# Antibody Fv designs against ribosomal protein S19E

The target is ribosomal protein S19E (S16A) from Rhodanobacteraceae, possibly a single domain of it.

Target sequence: MSNLKQYLQYVRNTNGGATKDHFIDDYDPIGETLWKQLKYHLYVSEDTNGRIYLTDAGNSELDMEDV

Starting Fv, numbered sequentially along each chain: VH: EVQLQQSGADLVKPGASVKLSCTASGFTFTSYIIHWVKQRPEQGLEWIGRIWTDDGDTKYDPKFQGKATITTDTSSNTAYLQLSSLTSEDTAVYYCASLVQIDNTLKDYWGQGTSVTVSS VL: DIQMTQSPASLSASVGETVTITCRASGNINRHLAWYQQKQGKSPQLLVYSANFLKDGVPSRFSGSGSGTQYSLKINSLQPEDFGSYYCQHYGIYGMTFGGGTKLEIK

The predicted pose of the binder on its target:
């Protein structure tokens, strides 16, 4: 699994139970940079309660087979 | 209603500077990106740069390094684009924009555009 | 930096026709590509992101495709409201680049 896919898998595995700060803390000291990269590429989002999830694009990228 | 509201048109002289504003209203989140885009008359879109509103991190297209300065004031939810040493090449409409995920839906917000005219 | 070459620069078509606009990147952009529509005198609007995902509310006659360096926007069964300018845009971590644009005009 690529580094990108590992981060996307983390977000999917939270199943709405985590926040951005949980992601950032778990990937210290680069977690904030990683989160902004995922957000910039439109792979992740937050709901109004601050819970994190994959977008449709993020899910597609995670499910795409490496060729 | 969520909106980006831009400052009014400017008529300026060559060599001067101008500072354009873009105020976000109705946004319910604290971290988003404001992009600035230039469009000369009858021409295409040119990306100038962007700013993250939470920490002020900026990036610029190399063509605008030294020409453009992007800043933000989080207390007023306003981003600014300053253009220095104005020439006729700076005559354009300037847009601000933000792409935001809201309730699992991607939304693009664009300001109405600010016309800058540089003439002697 | 990534260069985007969009073609054609202009295109004439009739209502009901199908058209395709293409963008070629100077290097792999990993589907980090959007398509925008701009009507005369209006701000641009997002149509497609991540190469092939329609923004909510965009009609299904629009479709995006591509990977690597080659990308396309297809508009099936053109409607009167589809005439205007179209831009591809690469969005990379360190910068963004618009294509040169395609003016789609009524024949």
């Amino acid at each position: 699994m690529s580094n990108l896919k590992q981060y996307l898998q983390y977000v999917r595995n939270t199943n709405g139970g985590a926040t951005k700060d949980h992601f950032i803390d778990d990937y210290d000291p680069i977690g904030e940079t990683l989160w902004k990269q995922l957000k910039y590429h439109l792979y992740v989002s937050e709901d109004t309660n601050g819970r994190i999830y994959l977008t449709d694009a993020g899910n597609s990228e995670l499910d795409m087979e490496d060729v | 209603e969520v909106q980006l509201q831009q400052s009014g048109a400017d008529l300026v002289k060559p060599g001067a500077s101008v500072k354009l504003s873009c105020t976000a209203s109705g946004f319910t989140f604290t971290s988003y990106i404001i992009h600035w885009v230039k469009q000369r008359p009858e021409q295409g879109l040119e990306w100038i740069g962007r700013i993250w509103t939470d920490d002020g991190d900026t990036k610029y297209d190399p063509k605008f390094q030294g020409k453009a300065t992007i800043t933000t004031d989080t207390s007023s939810n306003t981003a600014y684009l300053q253009l220095s040493s104005l020439t006729s090449e700076d005559t354009a409409v300037y847009y601000c924009a933000s792409l935001v995920q809201i309730d699992n839906t991607l939304k693009d917000y664009w300001g109405q555009g600010t016309s800058v005219t540089v003439s002697s | 930096d990534i260069q985007m070459t969009q073609s054609p620069a202009s295109l004439s078509a009739s209502v009901g026709e199908t058209v395709t606009i293409t963008c070629r990147a100077s290097g792999n952009i990993n589907r980090h590509l959007a398509w925008y529509q701009q009507k005369q005198g209006k701000s641009p609007q997002l149509l497609v992101y991540s190469a092939n995902f329609l923004k909510d509310g965009v009609p299904s006659r629009f479709s995006g495709s591509g990977s690597g360096t080659q990308y396309s926007l297809k508009i099936n069964s053109l409607q009167p409201e589809d005439f205007g300018s179209y831009y591809c845009q690469h969005y990379g971590i360190y910068g963004m680049t618009f294509g040169g644009g395609t003016k789609l005009e009524i024949k």

All structures and changes in binding reported here are computed, not measured.

## Design 1: VH Leu99→Trp

Provided VH Leu99→Trp is present, the binder's predicted hold on the target stays about the same. In CDR-H3, Leu99 only grazes target Leu42, while Trp packs against it. VL Ile93 gains contact with target Tyr40, but VL Tyr91 loses Leu42, so the changes may cancel. Leu99 stays.

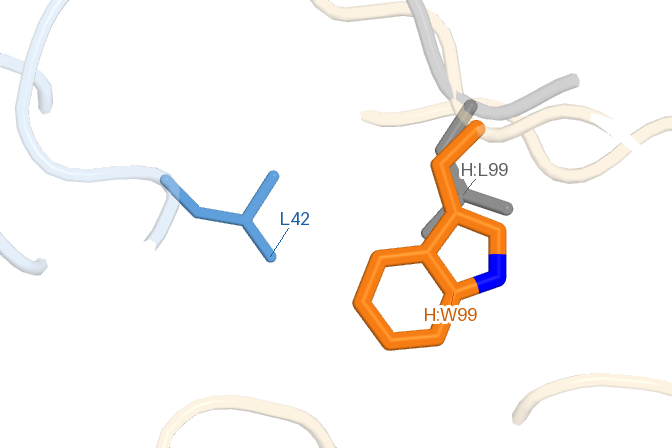
VH Leu99→Trp beside target Leu42, with the old side chain gray, the new one orange and the target blue. These views use one predicted model apiece and draw its polar contacts as dashes; only those that persist from model to model count as bonds in the text.

## Design 2: VL Arg31→Gln

Quick pass on VL Arg31→Gln: it seems to hurt predicted binding. This CDR-L1 arginine forms a salt bridge with target Glu61 and packs against Met64. Shorter, neutral Gln loses the bridge and only brushes Met64, which probably outweighs new CDR-H3 contacts with target Ser45 and Asp47. Arg31 stays.

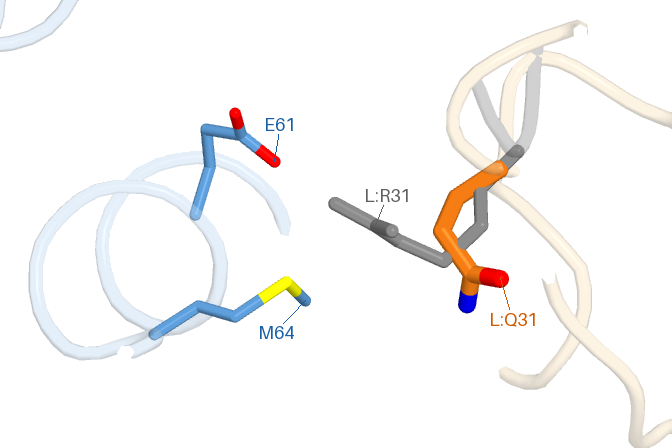
VL Arg31→Gln with target Glu61 and Met64.

## Design 3: VH Asp54→Thr

Bearing VH Asp54→Thr, the binder is predicted to bind less strongly. Asp54 in CDR-H2 pairs with target Lys36, though it also lies near the like charge of Glu32. The mutant cannot be placed reliably on the target, so blaming the lost charge is only an inference. Asp54 stays.

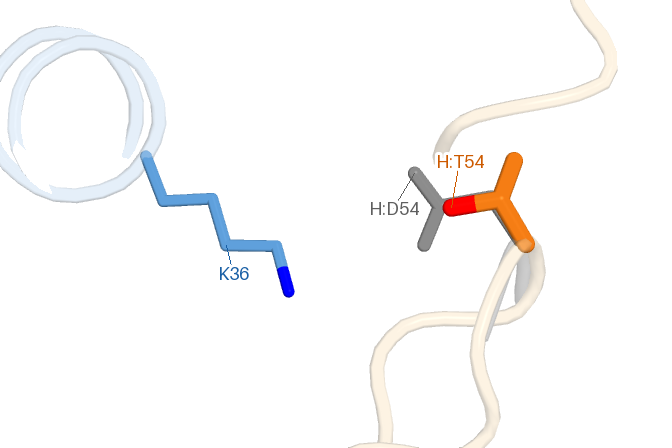
VH Asp54→Thr with target Lys36.

## Design 4: VL Phe53→Thr

Evaluated VL Phe53→Thr: modelled binding is far weaker than for the best design so far. The CDR-L2 ring lies against Asp56, Ala57 and Ser60 on a target helix. The mutant's placement is uncertain, but small, polar Thr is presumably unable to cover that surface. Phe53 stays.

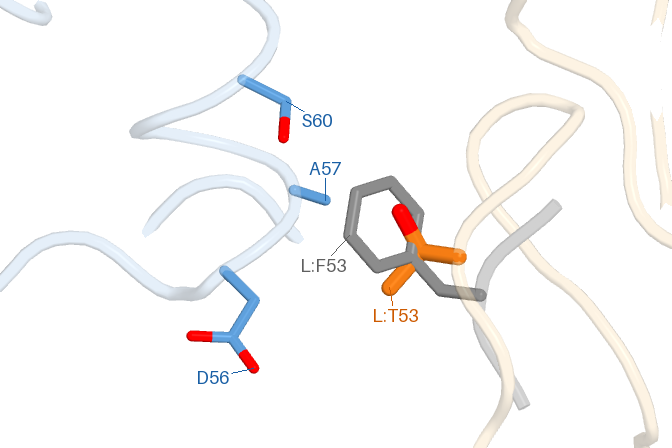
VL Phe53→Thr with target Asp56, Ala57 and Ser60.

## Design 5: VL Met96→Glu

Against the target, VL Met96→Glu is predicted to perform better than the best design so far. Met96 in CDR-L3 packs against target Tyr40. Glu keeps that packing and adds a hydrogen bond, as suits a carboxylate beside a tyrosine. This plausibly outweighs the lost backbone hydrogen bond from VL Gly92 to Tyr40. Glu96 is carried forward.

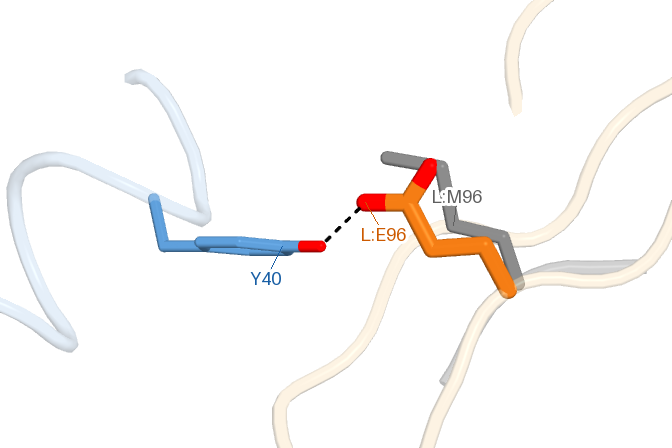
VL Met96→Glu with target Tyr40.

## Design 6: VH Asn104→Phe

With VH Asn104→Phe, the binder likely ranks alongside the best design so far in predicted binding. In that design, this CDR-H3 asparagine has no persistent target contact. Phe packs against target Tyr53 and makes a backbone hydrogen bond to it, yet these contacts bring no evident benefit. Asn104 stays.

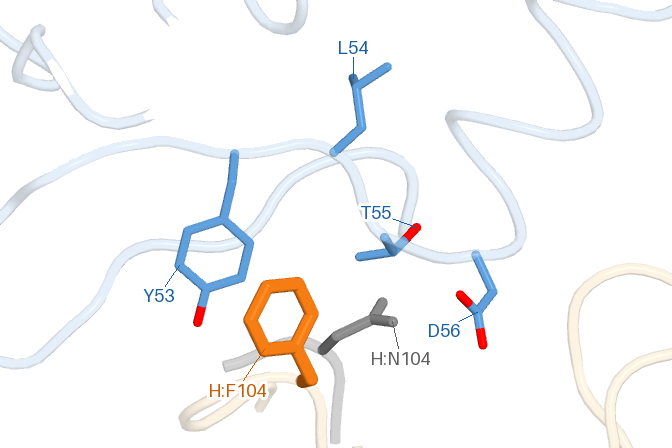
VH Asn104→Phe with target Tyr53, Leu54, Thr55 and Asp56.

## Design 7: VL Gly92→Ser

Provided VL Gly92→Ser is present, the binder's hold is expected to tighten. Both residues only skim target Tyr40 and His41, so direct contacts do not explain the gain. Neighboring VL Ile93 now packs against target Lys36 and Tyr40, suggesting that CDR-L3 settles differently, while VH Asp54 loses its salt bridge. Ser92 is carried forward.

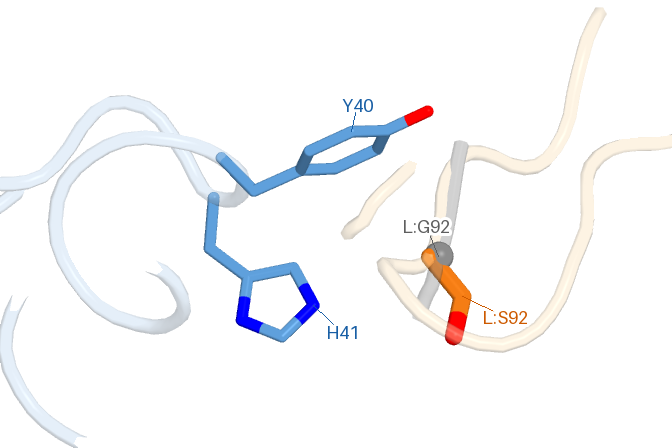
VL Gly92→Ser with target Tyr40 and His41.

## Design 8: VH Gln101→Phe + VL Asn30→Gly + VL Tyr94→Glu

Quick pass on VH Gln101→Phe + VL Asn30→Gly + VL Tyr94→Glu: the set seems to help predicted binding. In CDR-H3, Phe101 keeps Gln's packing against target Ser45 and Thr55 and adds Leu42, a natural partner for a nonpolar ring. VL position 30 grazes target Tyr43 either way. VL Glu94 gives up Tyr's hydrogen bond to target Gln37 and finds no lasting replacement. No single mutation can be credited, and all three are carried forward.

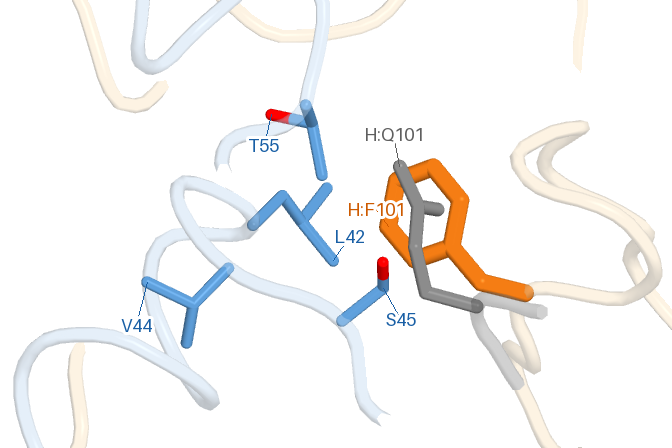
VH Gln101→Phe with target Leu42, Val44, Ser45 and Thr55.

## Design 9: VL Ser92→Asn

Bearing VL Ser92→Asn, the binder binds with essentially unchanged predicted strength. Like Ser, Asn makes only glancing contact with target Tyr40 and His41, so its amide appears to add little. Ser92 stays.

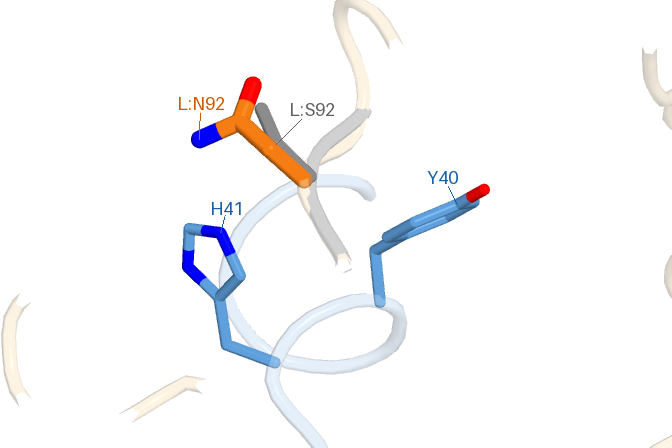
VL Ser92→Asn with target Tyr40 and His41.

## Design 10: VL Ile93→Leu

Evaluated VL Ile93→Leu: computed binding is about as strong as for the best design so far. Leu keeps the packing against target Tyr40 and trades Lys36 for Gln37. Either aliphatic shape seems to suit this helix face. Ile93 stays.

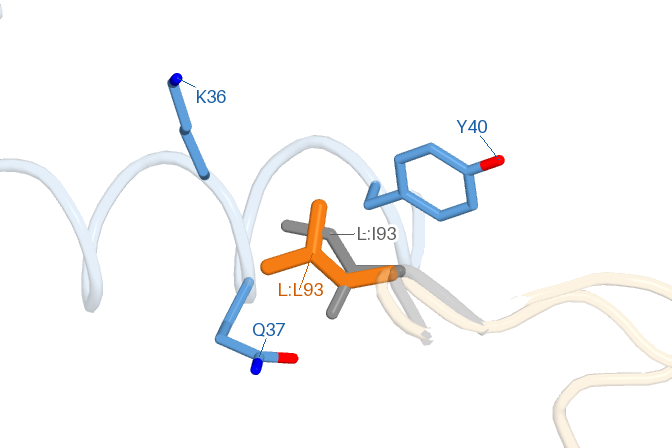
VL Ile93→Leu with target Lys36, Gln37 and Tyr40.

## Design 11: VH Trp52→Phe + VH Asn104→Phe + VL Ile93→Gln

Against the target, VH Trp52→Phe + VH Asn104→Phe + VL Ile93→Gln is predicted to perform far worse than the best design so far. Trp52 in CDR-H2 spans target Lys36, Lys39 and Tyr40, whereas Phe reaches only Lys36. Polar VL Gln93 loses Lys36 and Tyr40 and just brushes His41. VH Phe104 packs against target Tyr53, replacing faint contacts with Ser45, Leu54 and Thr55.

Phe104 was neutral alone in an earlier background, so lost packing around Tyr40 is the likelier cause, though positions 52 and 93 cannot be separated. None is kept.

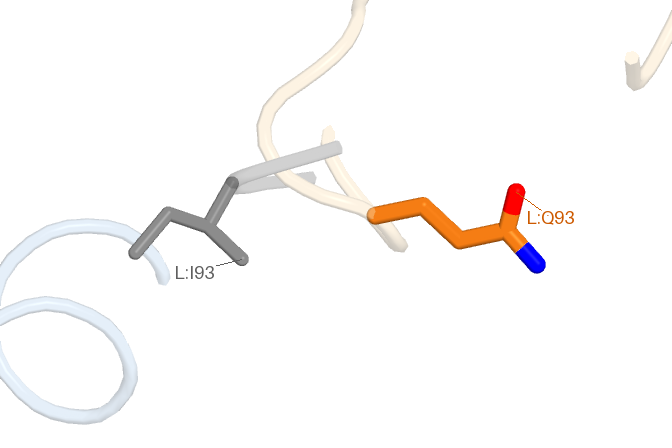
VL Ile93→Gln, with the old binder laid onto the new pose and no target residue near enough to draw.

## Design 12: VH Leu99→Pro

With VH Leu99→Pro, predicted binding is likely level with the best design so far. Pro loses the faint contact with target Leu42. Elsewhere, CDR-H3 gains backbone hydrogen bonds to target Ser45 and Glu46, and VH Asp54 regains its salt bridge. With Trp also neutral, position 99 appears tolerant. Leu99 stays.

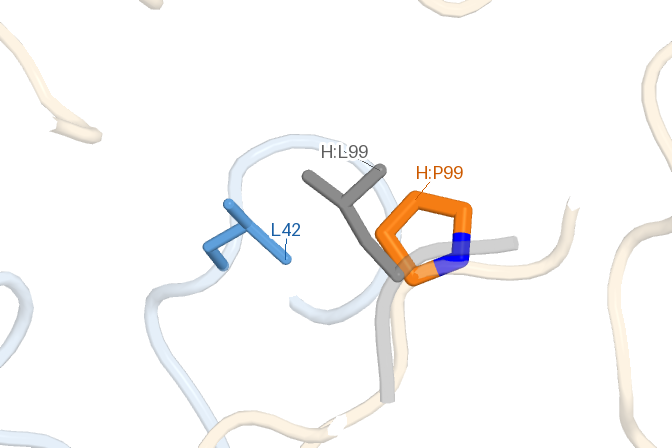
VH Leu99→Pro with target Leu42.

## Design 13: VH Leu106→Met + VL Ser50→Gly + VL Ser92→Gly

Provided VH Leu106→Met + VL Ser50→Gly + VL Ser92→Gly are present, the modelled hold stays about the same. In CDR-H3, Met106 packs against target Leu42 as Leu does. VL Gly50 drops light contacts with target His41, Leu42 and Ala57, while VL Gly92 still skims Tyr40 and His41.

VL Ile93 loses target Lys36 but gains a backbone hydrogen bond to His41, VL Tyr49 gains Ala57, and the VH Asp54 salt bridge returns. Ser92's earlier advantage may depend on context or be offset here. None is kept.

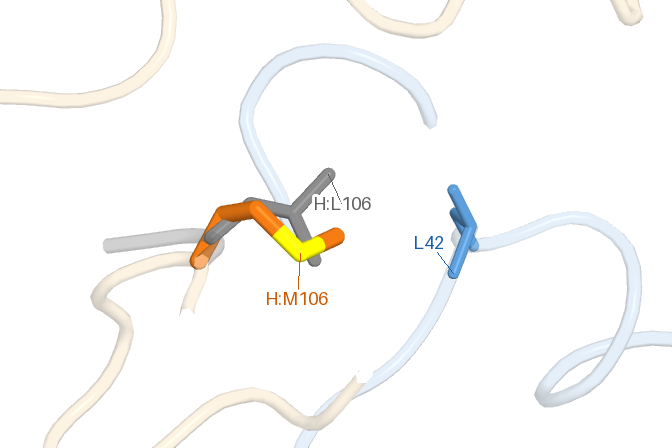
VH Leu106→Met with target Leu42.

## Design 14: VL His32→Ile

Quick pass on VL His32→Ile: it seems to help predicted binding. His32 in CDR-L1 hydrogen-bonds to target His41 and Tyr43 and packs against His41. Ile keeps only the packing, but VL Ile93 gains both packing and a backbone hydrogen bond with His41. A snugger nonpolar fit may be worth more than the old polar contacts. Ile32 is carried forward.

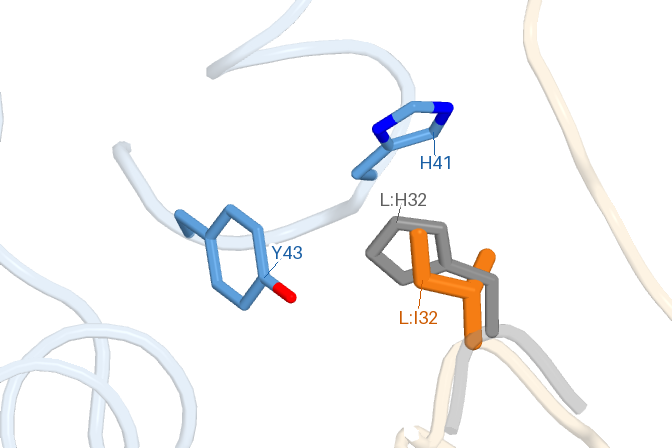
VL His32→Ile with target His41 and Tyr43.

## Design 15: VL Gly30→Pro + VL Phe53→Thr + VL Glu96→Gly

Bearing VL Gly30→Pro + VL Phe53→Thr + VL Glu96→Gly, the binder is predicted to bind far less strongly. Pro30 loses slight contacts with target Tyr43 and Glu61. Thr53 hardly reaches target Asp56 and Ala57 and misses Ser60, and Gly96 gives up both bonding and packing with Tyr40. VL Ile32 and Tyr49 gain packing on target Tyr43 and Ala57, respectively. Thr53 was very costly alone and probably contributes, but the other two may as well. None is kept.

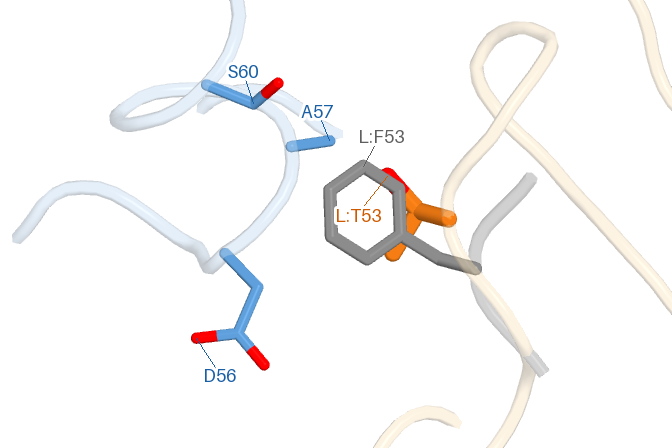
VL Phe53→Thr with target Asp56, Ala57 and Ser60.

## Design 16: VH Ile34→Met

Evaluated VH Ile34→Met: predicted binding roughly matches the best design so far. Neither residue at this CDR-H1 position makes sustained contact with the target, which fits the outcome. Ile34 stays.

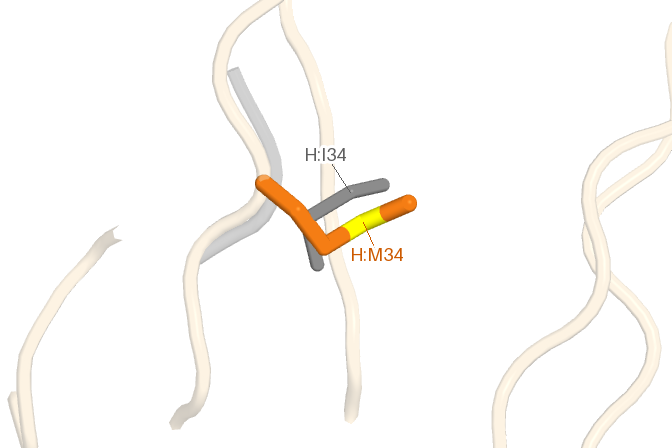
VH Ile34→Met, with no target residue near enough to draw.

## The best design and what the target favors

Design 14 is the best overall, carrying VH Gln101→Phe + VL Asn30→Gly + VL His32→Ile + VL Gly92→Ser + VL Tyr94→Glu + VL Met96→Glu. It is predicted to bind far better than the starting Fv, with a confidently modelled interface.

Final sequence: VH: EVQLQQSGADLVKPGASVKLSCTASGFTFTSYIIHWVKQRPEQGLEWIGRIWTDDGDTKYDPKFQGKATITTDTSSNTAYLQLSSLTSEDTAVYYCASLVFIDNTLKDYWGQGTSVTVSS VL: DIQMTQSPASLSASVGETVTITCRASGNIGRILAWYQQKQGKSPQLLVYSANFLKDGVPSRFSGSGSGTQYSLKINSLQPEDFGSYYCQHYSIEGETFGGGTKLEIK

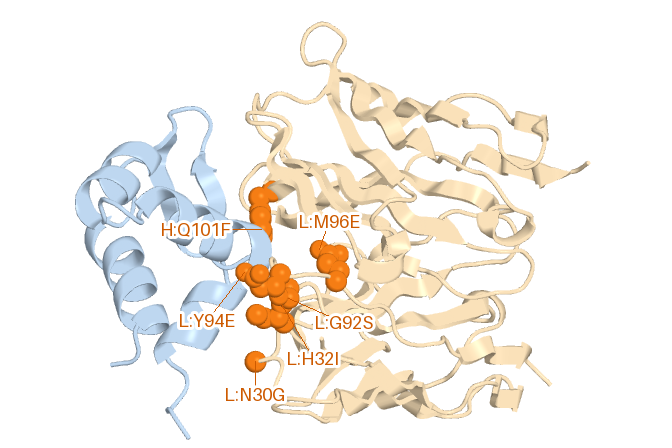
The whole final complex, with the target pale blue, the binder pale orange and side chains that differ from the start as orange spheres.

The predictions favor close packing around target Tyr40, His41 and Leu42. Tyr40 is surrounded by VH Ile33, His35, Arg50 and Trp52, an aliphatic residue at VL 93, and the hydrogen-bonding VL Glu96. His41 suits nonpolar VL Ile32 and Ile93 alongside Tyr91. Leu42 is covered by hydrophobic and aromatic side chains: VH Phe101 and Leu106, and VL Tyr49 and Tyr91.

Around this core, the predictions favor the aromatic VL Phe53 against the target's Asp56–Ser60 stretch, Arg at VL 31 near target Glu61 and Met64, and an acidic CDR-H2 facing target Lys36. Individual salt bridges shift: in the final model, VH Asp55 and Asp57 pair with Lys36, and VL Arg31 retains only its packing.

The predictions disfavor Thr at VL 53 or VH 54, Gln at VL 31, and combinations that strip packing from target Tyr40. The mutations tried at VH 34, 99 and 104 offer no predicted gain alone, even when they add contacts.